# Shaping a minibinder against the amidase AmpD

AmpD is a 1,6-anhydro-N-acetylmuramyl-L-alanine amidase that helps Enterobacteriaceae recycle cell wall fragments. The site addressed here combines exposed strands, the loops around them and the face of a helix. All structures and binding effects below are computed rather than measured, and may be mistaken.

Target sequence: MVEARRVPSPHYDCRPDDEKPSLLVVHNISLPPGEFGGPWIDALFTGTIDPDAHPFFAEIAHLRVSAHCLIRRDGEIVQYVPFDKRAWHAGVSNYQGRERCNDFSIGIELEGTDTLAYTDAQYQQLAAVTRTLIAYYPAMPTI

Starting binder, 63 residues: MKKLKIKLKEAKEIFFYDDDGEERTAIPLILEYGDRIWPVVFPIKNPKEKRRLAEENIKKLLK

Structure prediction before any mutation:
């Protein structure tokens, strides 16, 4: 069982035709860039980030973005959007010919960068969340 | 106890763009859990010639 701190975001809507998710997209995020531990990711994904708290935040405070959940460096899981709902995480995207990956995917953010190794706690928690998702959403290509 | 397995998988026609219109390439994986399979992608900012390093970091998910 995976425990998560719940931080409800208004940045979501319904998936078209009530489609169930069938793709996992794993991003990384750090706010300020390269820095960890602050309240800023929660603030971005709920639309409440203070544009004056850091020069970078002035550039992004108007974005309407979210992920389904975040796994922080210490392994804390934060859930922002129900998995059945469409989070706004992928932007312009294509997966094997299908556009608009938000429509059919789950977005998980790992606190980190493209090149910094994730922590052991993050790896363990990503695996735990993934096991939960694959057990709950069994509509994958084959059994 | 079933083990979650993550494998690097070759896939084509996968791209994600950020808010500035810059392409993020995606590292495709397959998750296996018992007889169930989920596709997974890791979009990475245009790392130019650094894709191998990013793949090595992501392979640690198998541990």
């Amino acid at each position: 069982m995976v425990e998560a701190r719940r931080v409800p975001s208004p940045h979501y809507d319904c998936r078209p035709d009530d489609e169930k998710p069938s793709l996992l997209v794993v991003h990384n995020i750090s706010l300020p860039p390269g820095e960890f531990g602050g309240p800023w990711i929660d603030a971005l994904f709920t639309g409440t980030i203070d544009p004056d708290a850091h020069p970078f935040f002035a550039e992004i405070a108007h974005l309407r973005v979210s992920a389904h959940c975040l796994i922080r460096r210490d392994g804390e899981i934060v859930q922002y959007v129900p998995f059945d709902k469409r989070a706004w995480h992928a932007g312009v995207s294509n997966y094997q010919g299908r556009e608009r990956c938000n429509d059919f995917s789950i977005g998980i953010e790992l606190e980190g960068t493209d090149t910094l190794a994730y922590t052991d706690a993050q790896y363990q928690q990503l695996a735990a969340v993934t096991r939960t998702l694959i057990a709950y959403y069994p509509a994958m290509p084959t059994i | 106890m079933k083990k979650l397995k993550i494998k690097l998988k070759e896939a084509k026609e996968i791209f994600f763009y950020d808010d500035d219109g810059e392409e993020r390439t995606a590292i495709p994986l397959i998750l296996e859990y018992g007889d169930r399979i989920w596709p997974v992608v890791f979009p990475i900012k245009n790392p130019k010639e650094k894709r191998r390093l990013a793949e090595e970091n992501i392979k640690k998910l198998l541990k």

The binder's strand 5 pairs with the target strand spanning L23 to V26, while its strand 2 runs alongside target V92 to Q96. The binder's helix lies against target Y123 and L126. Each mutant is built on, and compared with, the working design, meaning the best one so far. Mutations always refer to the binder.

## The central strand and the helix contact

The first mutant combines P39G, E49L and K63Q, and computed binding goes up sharply. In strand 5, binder P39 rests against target S22, L23 and M140. Glycine gives up those contacts but keeps the backbone hydrogen bonding to target L24 and extends it to S22. Proline lacks an amide hydrogen, so its removal plausibly lets the strands pair further. Positions 49 and 63 have no lasting target contact before or after, though their contribution cannot be excluded. All three mutations enter the working design.

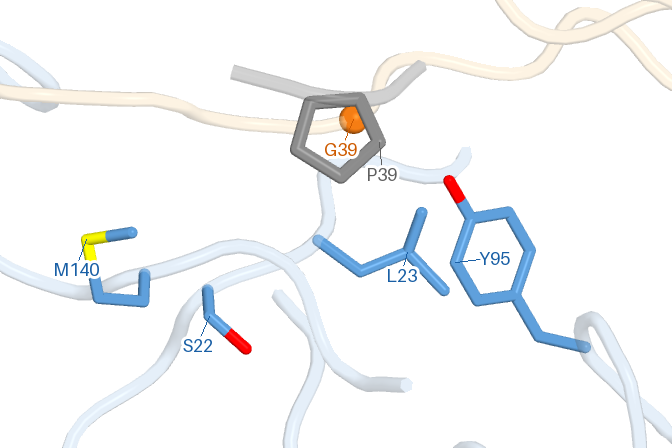
P39G near target S22, L23, Y95 and M140, with the old side chain gray, the new one orange and target residues blue. Each close-up shows one of several predicted models, with close polar atoms joined by dashes; the text follows the consensus of the predictions, so the two can differ.

With K9S, I37L and K60W, the result is a large predicted loss. Binder K60, in the helix, forms a salt bridge with target D120 and leans on Y123. Tryptophan keeps the Y123 contact but has no charge to offer D120, a likely cost. Positions 9 and 37 are marginal contacts to begin with. The working design is unchanged.

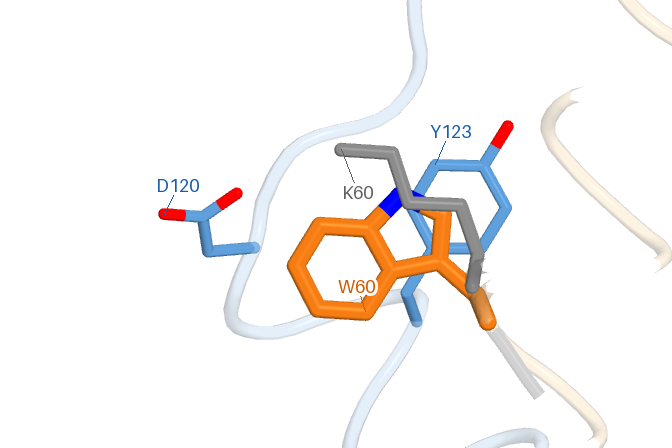
K60W beside target D120 and Y123.

P43A with L61I underperforms badly in silico and is dropped. Binder loop residue 43 trades its contact with target V25 for backbone hydrogen bonding to V26, and I61 reaches target L126 but no longer A127. Binder V41 also loses target L23 and V25, suggesting that the added bonding does not make up for looser nonpolar packing.

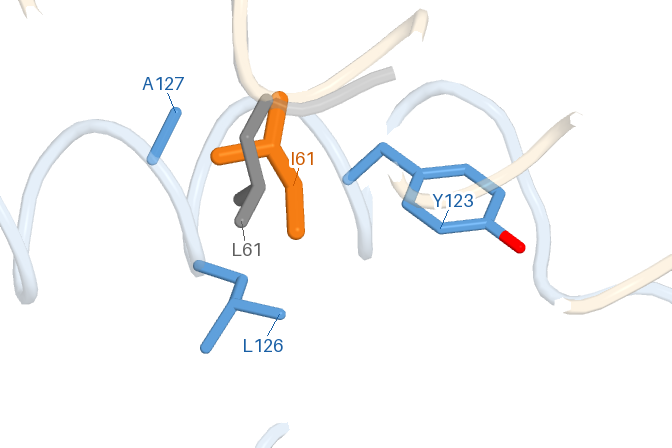
L61I with target Y123, L126 and A127.

## Strand 2 and the edges of the site

For F16M, D19N and I30A together, predicted affinity decreases, so none is kept. The ring of binder F16 sits among target V25, A90, S93 and C101, whereas methionine only grazes A90 and V92. A flexible chain probably fills this space less well than a broad ring. Binder N19 also slips from target L63, and A30 loses a faint contact with target Y95.

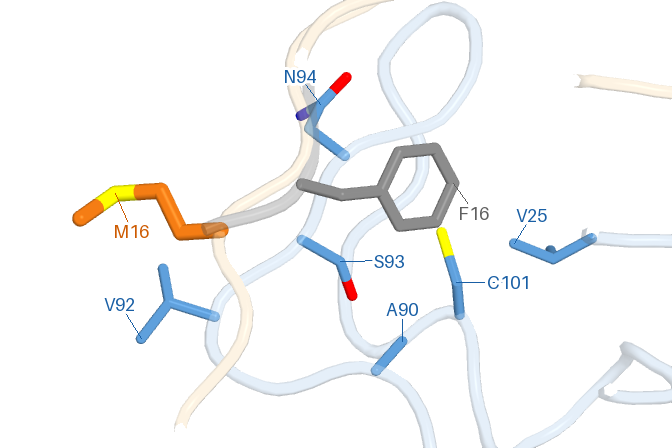
F16M among target V25, A90, V92, S93, N94 and C101.

F15P and Y33K send computed binding far down and are discarded. Binder F15 lies against target S93 and N94, with backbone hydrogen bonding to N94. Proline, which cannot donate such a bond, scarcely meets N94, and binder Y17 loses its pairing with target V92. The strand edge seems to come loose. In strand 4, K33 retains target I134 but not A135.

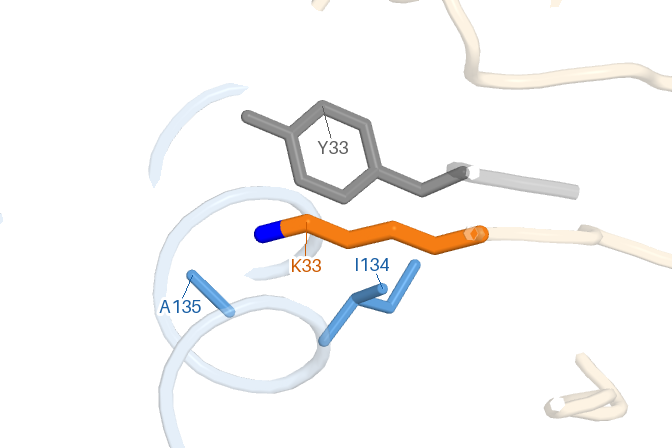
Y33K next to target I134 and A135.

The mutant carrying L31Y, F42K and L61R shows a large predicted loss and is set aside. No reliable bound arrangement emerges, so its contacts are unknown. In the working design, binder F42 touches target V26 and L126, L61 touches L126 and A127, and L31 brushes T130 and I134. Placing positive charges against this largely nonpolar surface may be the problem.

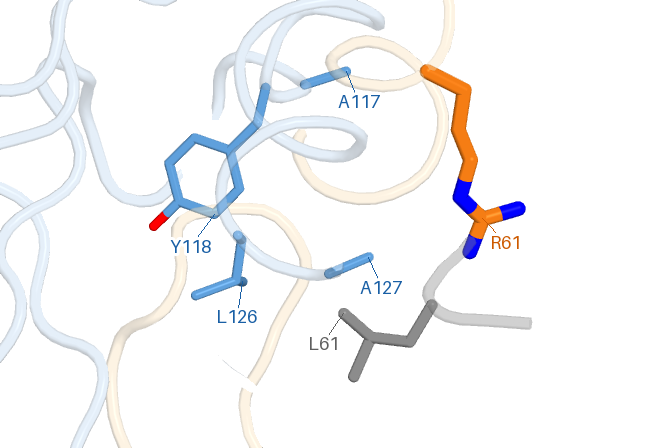
L61R laid onto the earlier design's pose, with target A117, Y118, L126 and A127.

E13N paired with K60R outperforms the working design in silico, and both are carried forward. Binder loop residue 13 keeps its backbone hydrogen bonding to target Q96. R60 preserves the D120 salt bridge and the Y123 contact, consistent with a preference for positive charge here. Binder W38 newly reaches target A139, but the contacts change too little to explain the gain or assign it to either mutation.

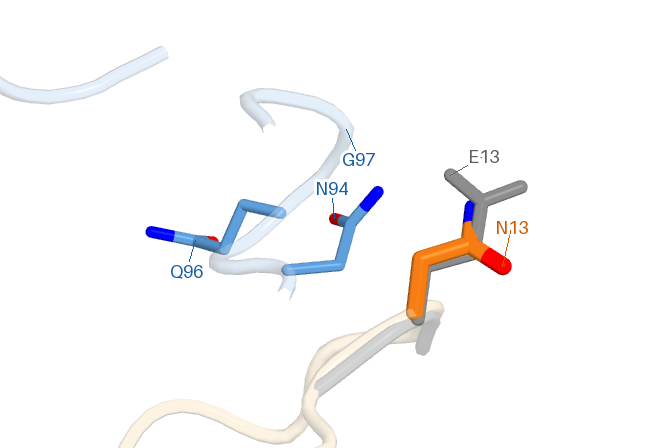
E13N near target N94, Q96 and G97.

## The paired strands and their flanking loops

Combining R36K, V41I and P43A makes predicted affinity decrease steeply, and the mutant is rejected. In strand 5, binder R36 hydrogen-bonds to the backbone of target I134 and A135 and lies along I134, Y137 and P138. Lysine retains only P138, probably because it lacks the reach and broad donor group of arginine. I41 keeps valine's contacts, while A43 again exchanges target V25 for backbone bonding to V26.

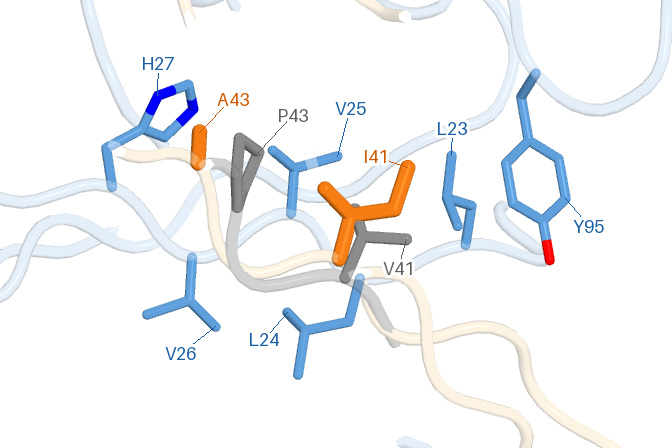
V41I and P43A along target L23 to H27, with Y95.

I14V with K45M brings a large predicted loss and is not adopted. Shortening binder I14 in strand 2 preserves its contact with target Y95 but forfeits Q96. In a binder loop, M45 gains side-chain contact and backbone hydrogen bonding with target D114, which lysine hardly reaches. Binder R36, however, loses its hold on target I134, so the new contacts may come at the expense of fit elsewhere.

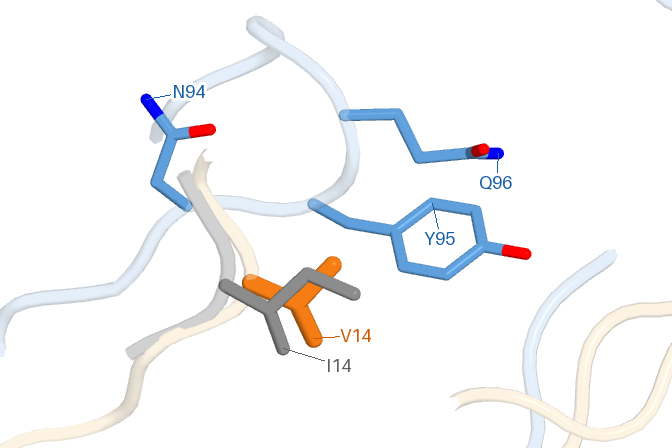
I14V beside target N94, Y95 and Q96.

When F15K, F16L and E32V are introduced, computed binding goes down markedly, and the working design stands. K15 maintains backbone pairing with target N94 but loses the packing that the ring provided. L16 touches only target S93, leaving V25, A90 and C101. As with methionine, a nonpolar chain appears to be a poor substitute for F16. V32 loses only a glancing contact with target I134.

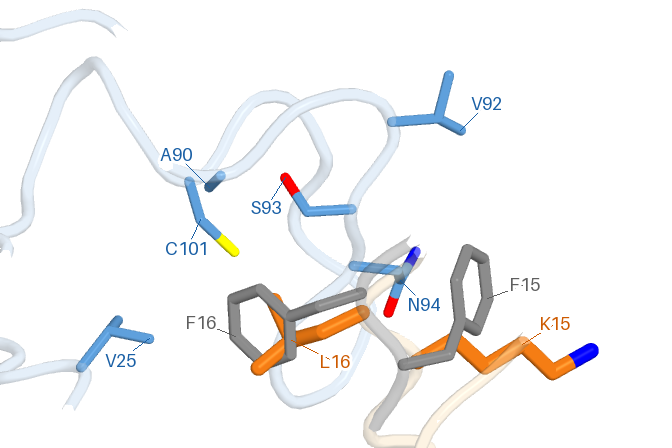
F16L and F15K with target V25, A90, V92, S93, N94 and C101.

The I37Y and K45L mutant underperforms by a wide margin in silico and goes no further. Binder I37 now sits against target P141, a contact that tyrosine abandons for a light brush with target S22. L45 settles against target D114, but binder R36 loses packing with target I134 and binder N57 its hydrogen bond to target Y123. Neither nonpolar replacement for K45 accompanies a gain, despite closer contact with D114.

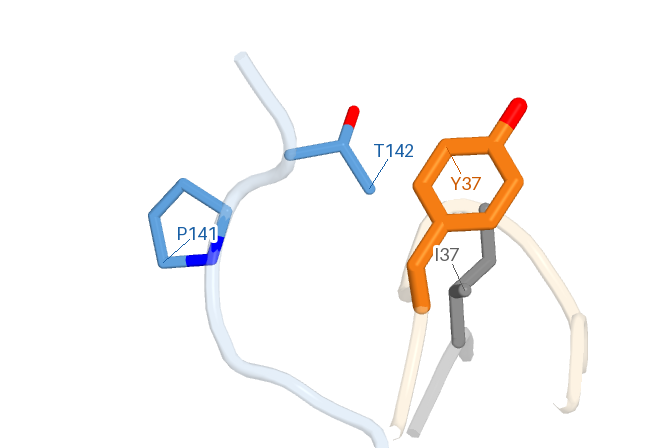
I37Y near target P141 and T142.

With R24F and V41I, predicted affinity decreases greatly, and both are left behind. Binder R24, in strand 3, forms a salt bridge with target D114, while phenylalanine finds no stable partner. I41 again reproduces valine's contacts. The missing charge pair is the more evident explanation, although V41I appears only in losing mutants and may contribute.

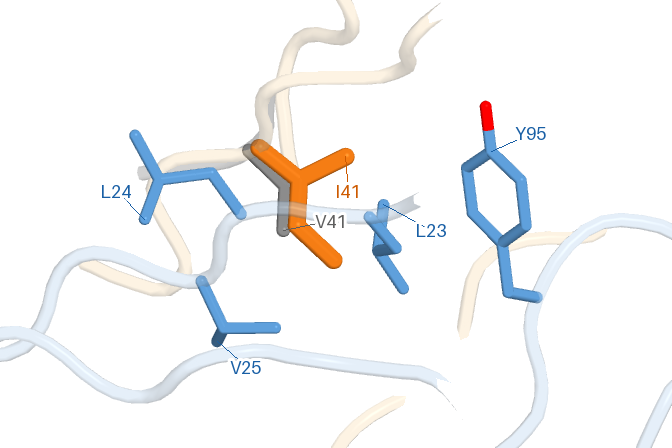
V41I among target L23, L24, V25 and Y95.

## The target helix and the sheet beside it

P43A and L61I return on the updated working design, and computed binding again goes far down. A43 makes the same exchange as before. I61 shifts from target L126 and A127 to A127, T130 and R131, and binder R24 loses its salt bridge with target D114. The changed branching at 61, or the loss of proline's rigidity at 43, may reseat the binder. The pair is discarded.

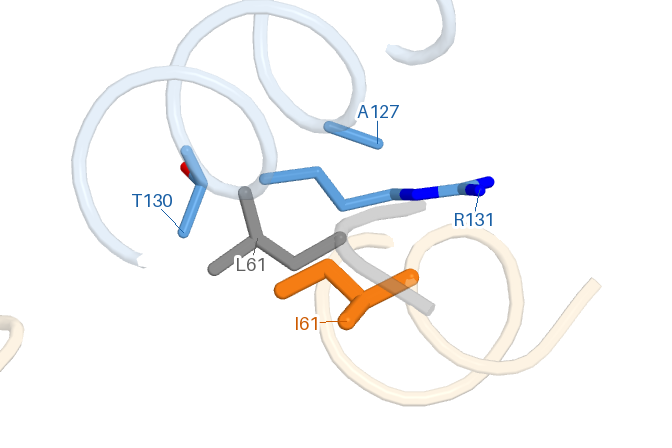
L61I with target A127, T130 and R131, the old binder laid onto the new pose.

I30V plus R36Y gives a large predicted loss, with no dependable model of the complex, and is not retained. Binder I30 has little contact to lose, only a slight one with target Y95. Tyrosine at 36 probably cannot reproduce arginine's bonding to the backbone at the end of the target helix, which lysine also fails to do.

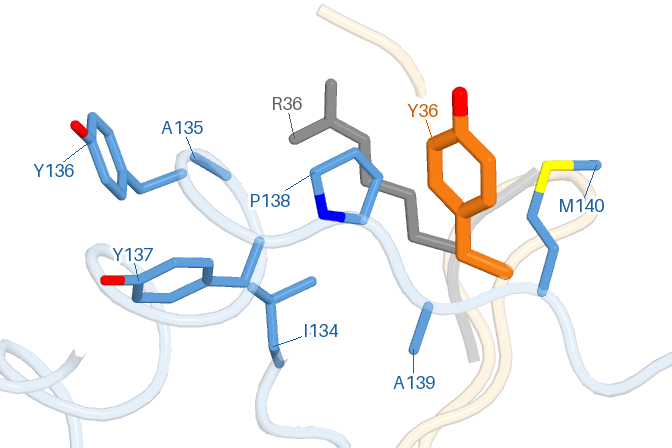
R36Y beside target I134 through M140.

V40I and V41A together underperform heavily in silico, leaving the working design as it is. I40 adds target V26 to its contact with L24. A41 keeps the backbone pairing with target L24 and V26, but is too short to touch L23, V25 and Y95. Strand pairing alone seems insufficient without a side chain to fill that space.

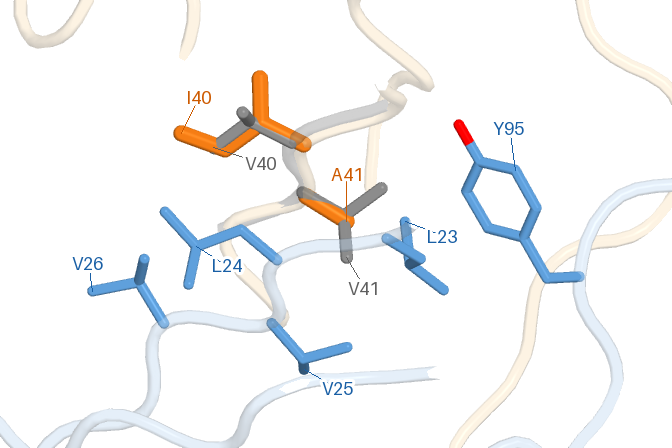
V41A and V40I along target L23 to V26, with Y95.

For F15M, P28V and V41P, computed binding goes down severely, and the mutations are rejected. The binder cannot be placed with confidence, so only the old contacts offer clues. Proline at 41 removes a backbone donor from the central strand pairing, a plausible cause. The mutant also replaces binder F15, which lies against target S93 and N94, and binder P28, which touches target Y95.

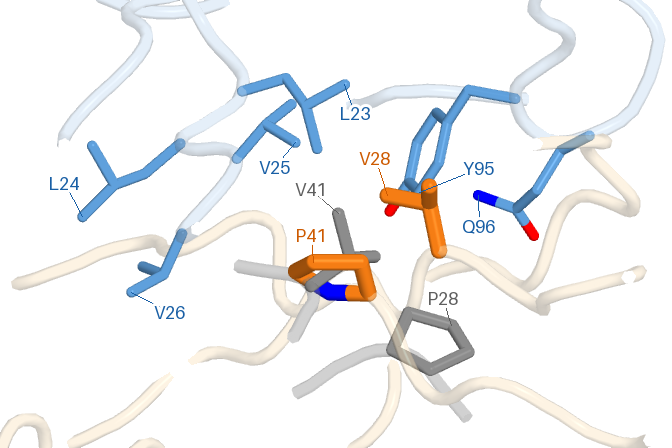
V41P and P28V laid onto the earlier design's pose, with target L23 to V26, Y95 and Q96.

## The interface as a whole

The best design carries E13N, P39G, E49L, K60R and K63Q. It shows a large predicted gain over the start, and its interface is modelled with confidence.

Final sequence: MKKLKIKLKEAKNIFFYDDDGEERTAIPLILEYGDRIWGVVFPIKNPKLKRRLAEENIKRLLQ

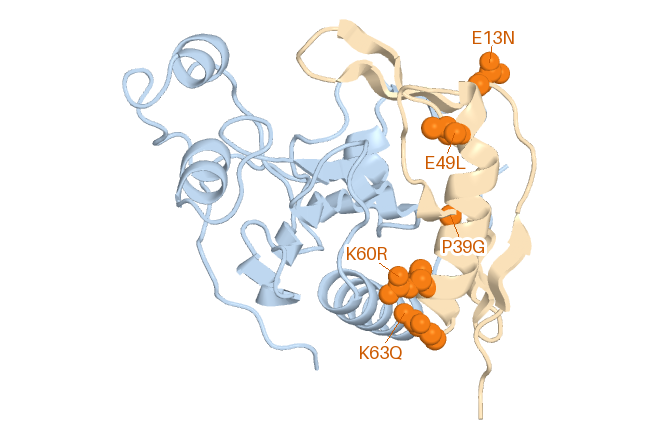
The final complex, with the target pale blue, the binder pale orange and side chains that differ from the start as orange spheres.

Because every mutant changes several positions, individual preferences remain inferences. The predictions favor a binder that pairs its backbone with two stretches of AmpD: binder G39 and V41 with target S22 to V26, and binder N13, F15 and Y17 with target Q96, N94 and V92.

Around that pairing, they favor closely fitted nonpolar side chains at the binder's positions: isoleucine at 14, aromatic rings at 15 and 16, valine at 41, proline at 43, and F42 and L61 against target L126. Binder W38, never mutated here, spans a broad patch from target P21 to A139. At the rim, they favor arginine at 36 for the backbone of target I134 and A135, and positive charges at 24 and 60 for target D114 and D120.

The predictions argue against proline in the paired strands, shrinking well-fitted side chains, putting charge on the nonpolar helix face, and replacing salt-bridging residues with aromatic ones.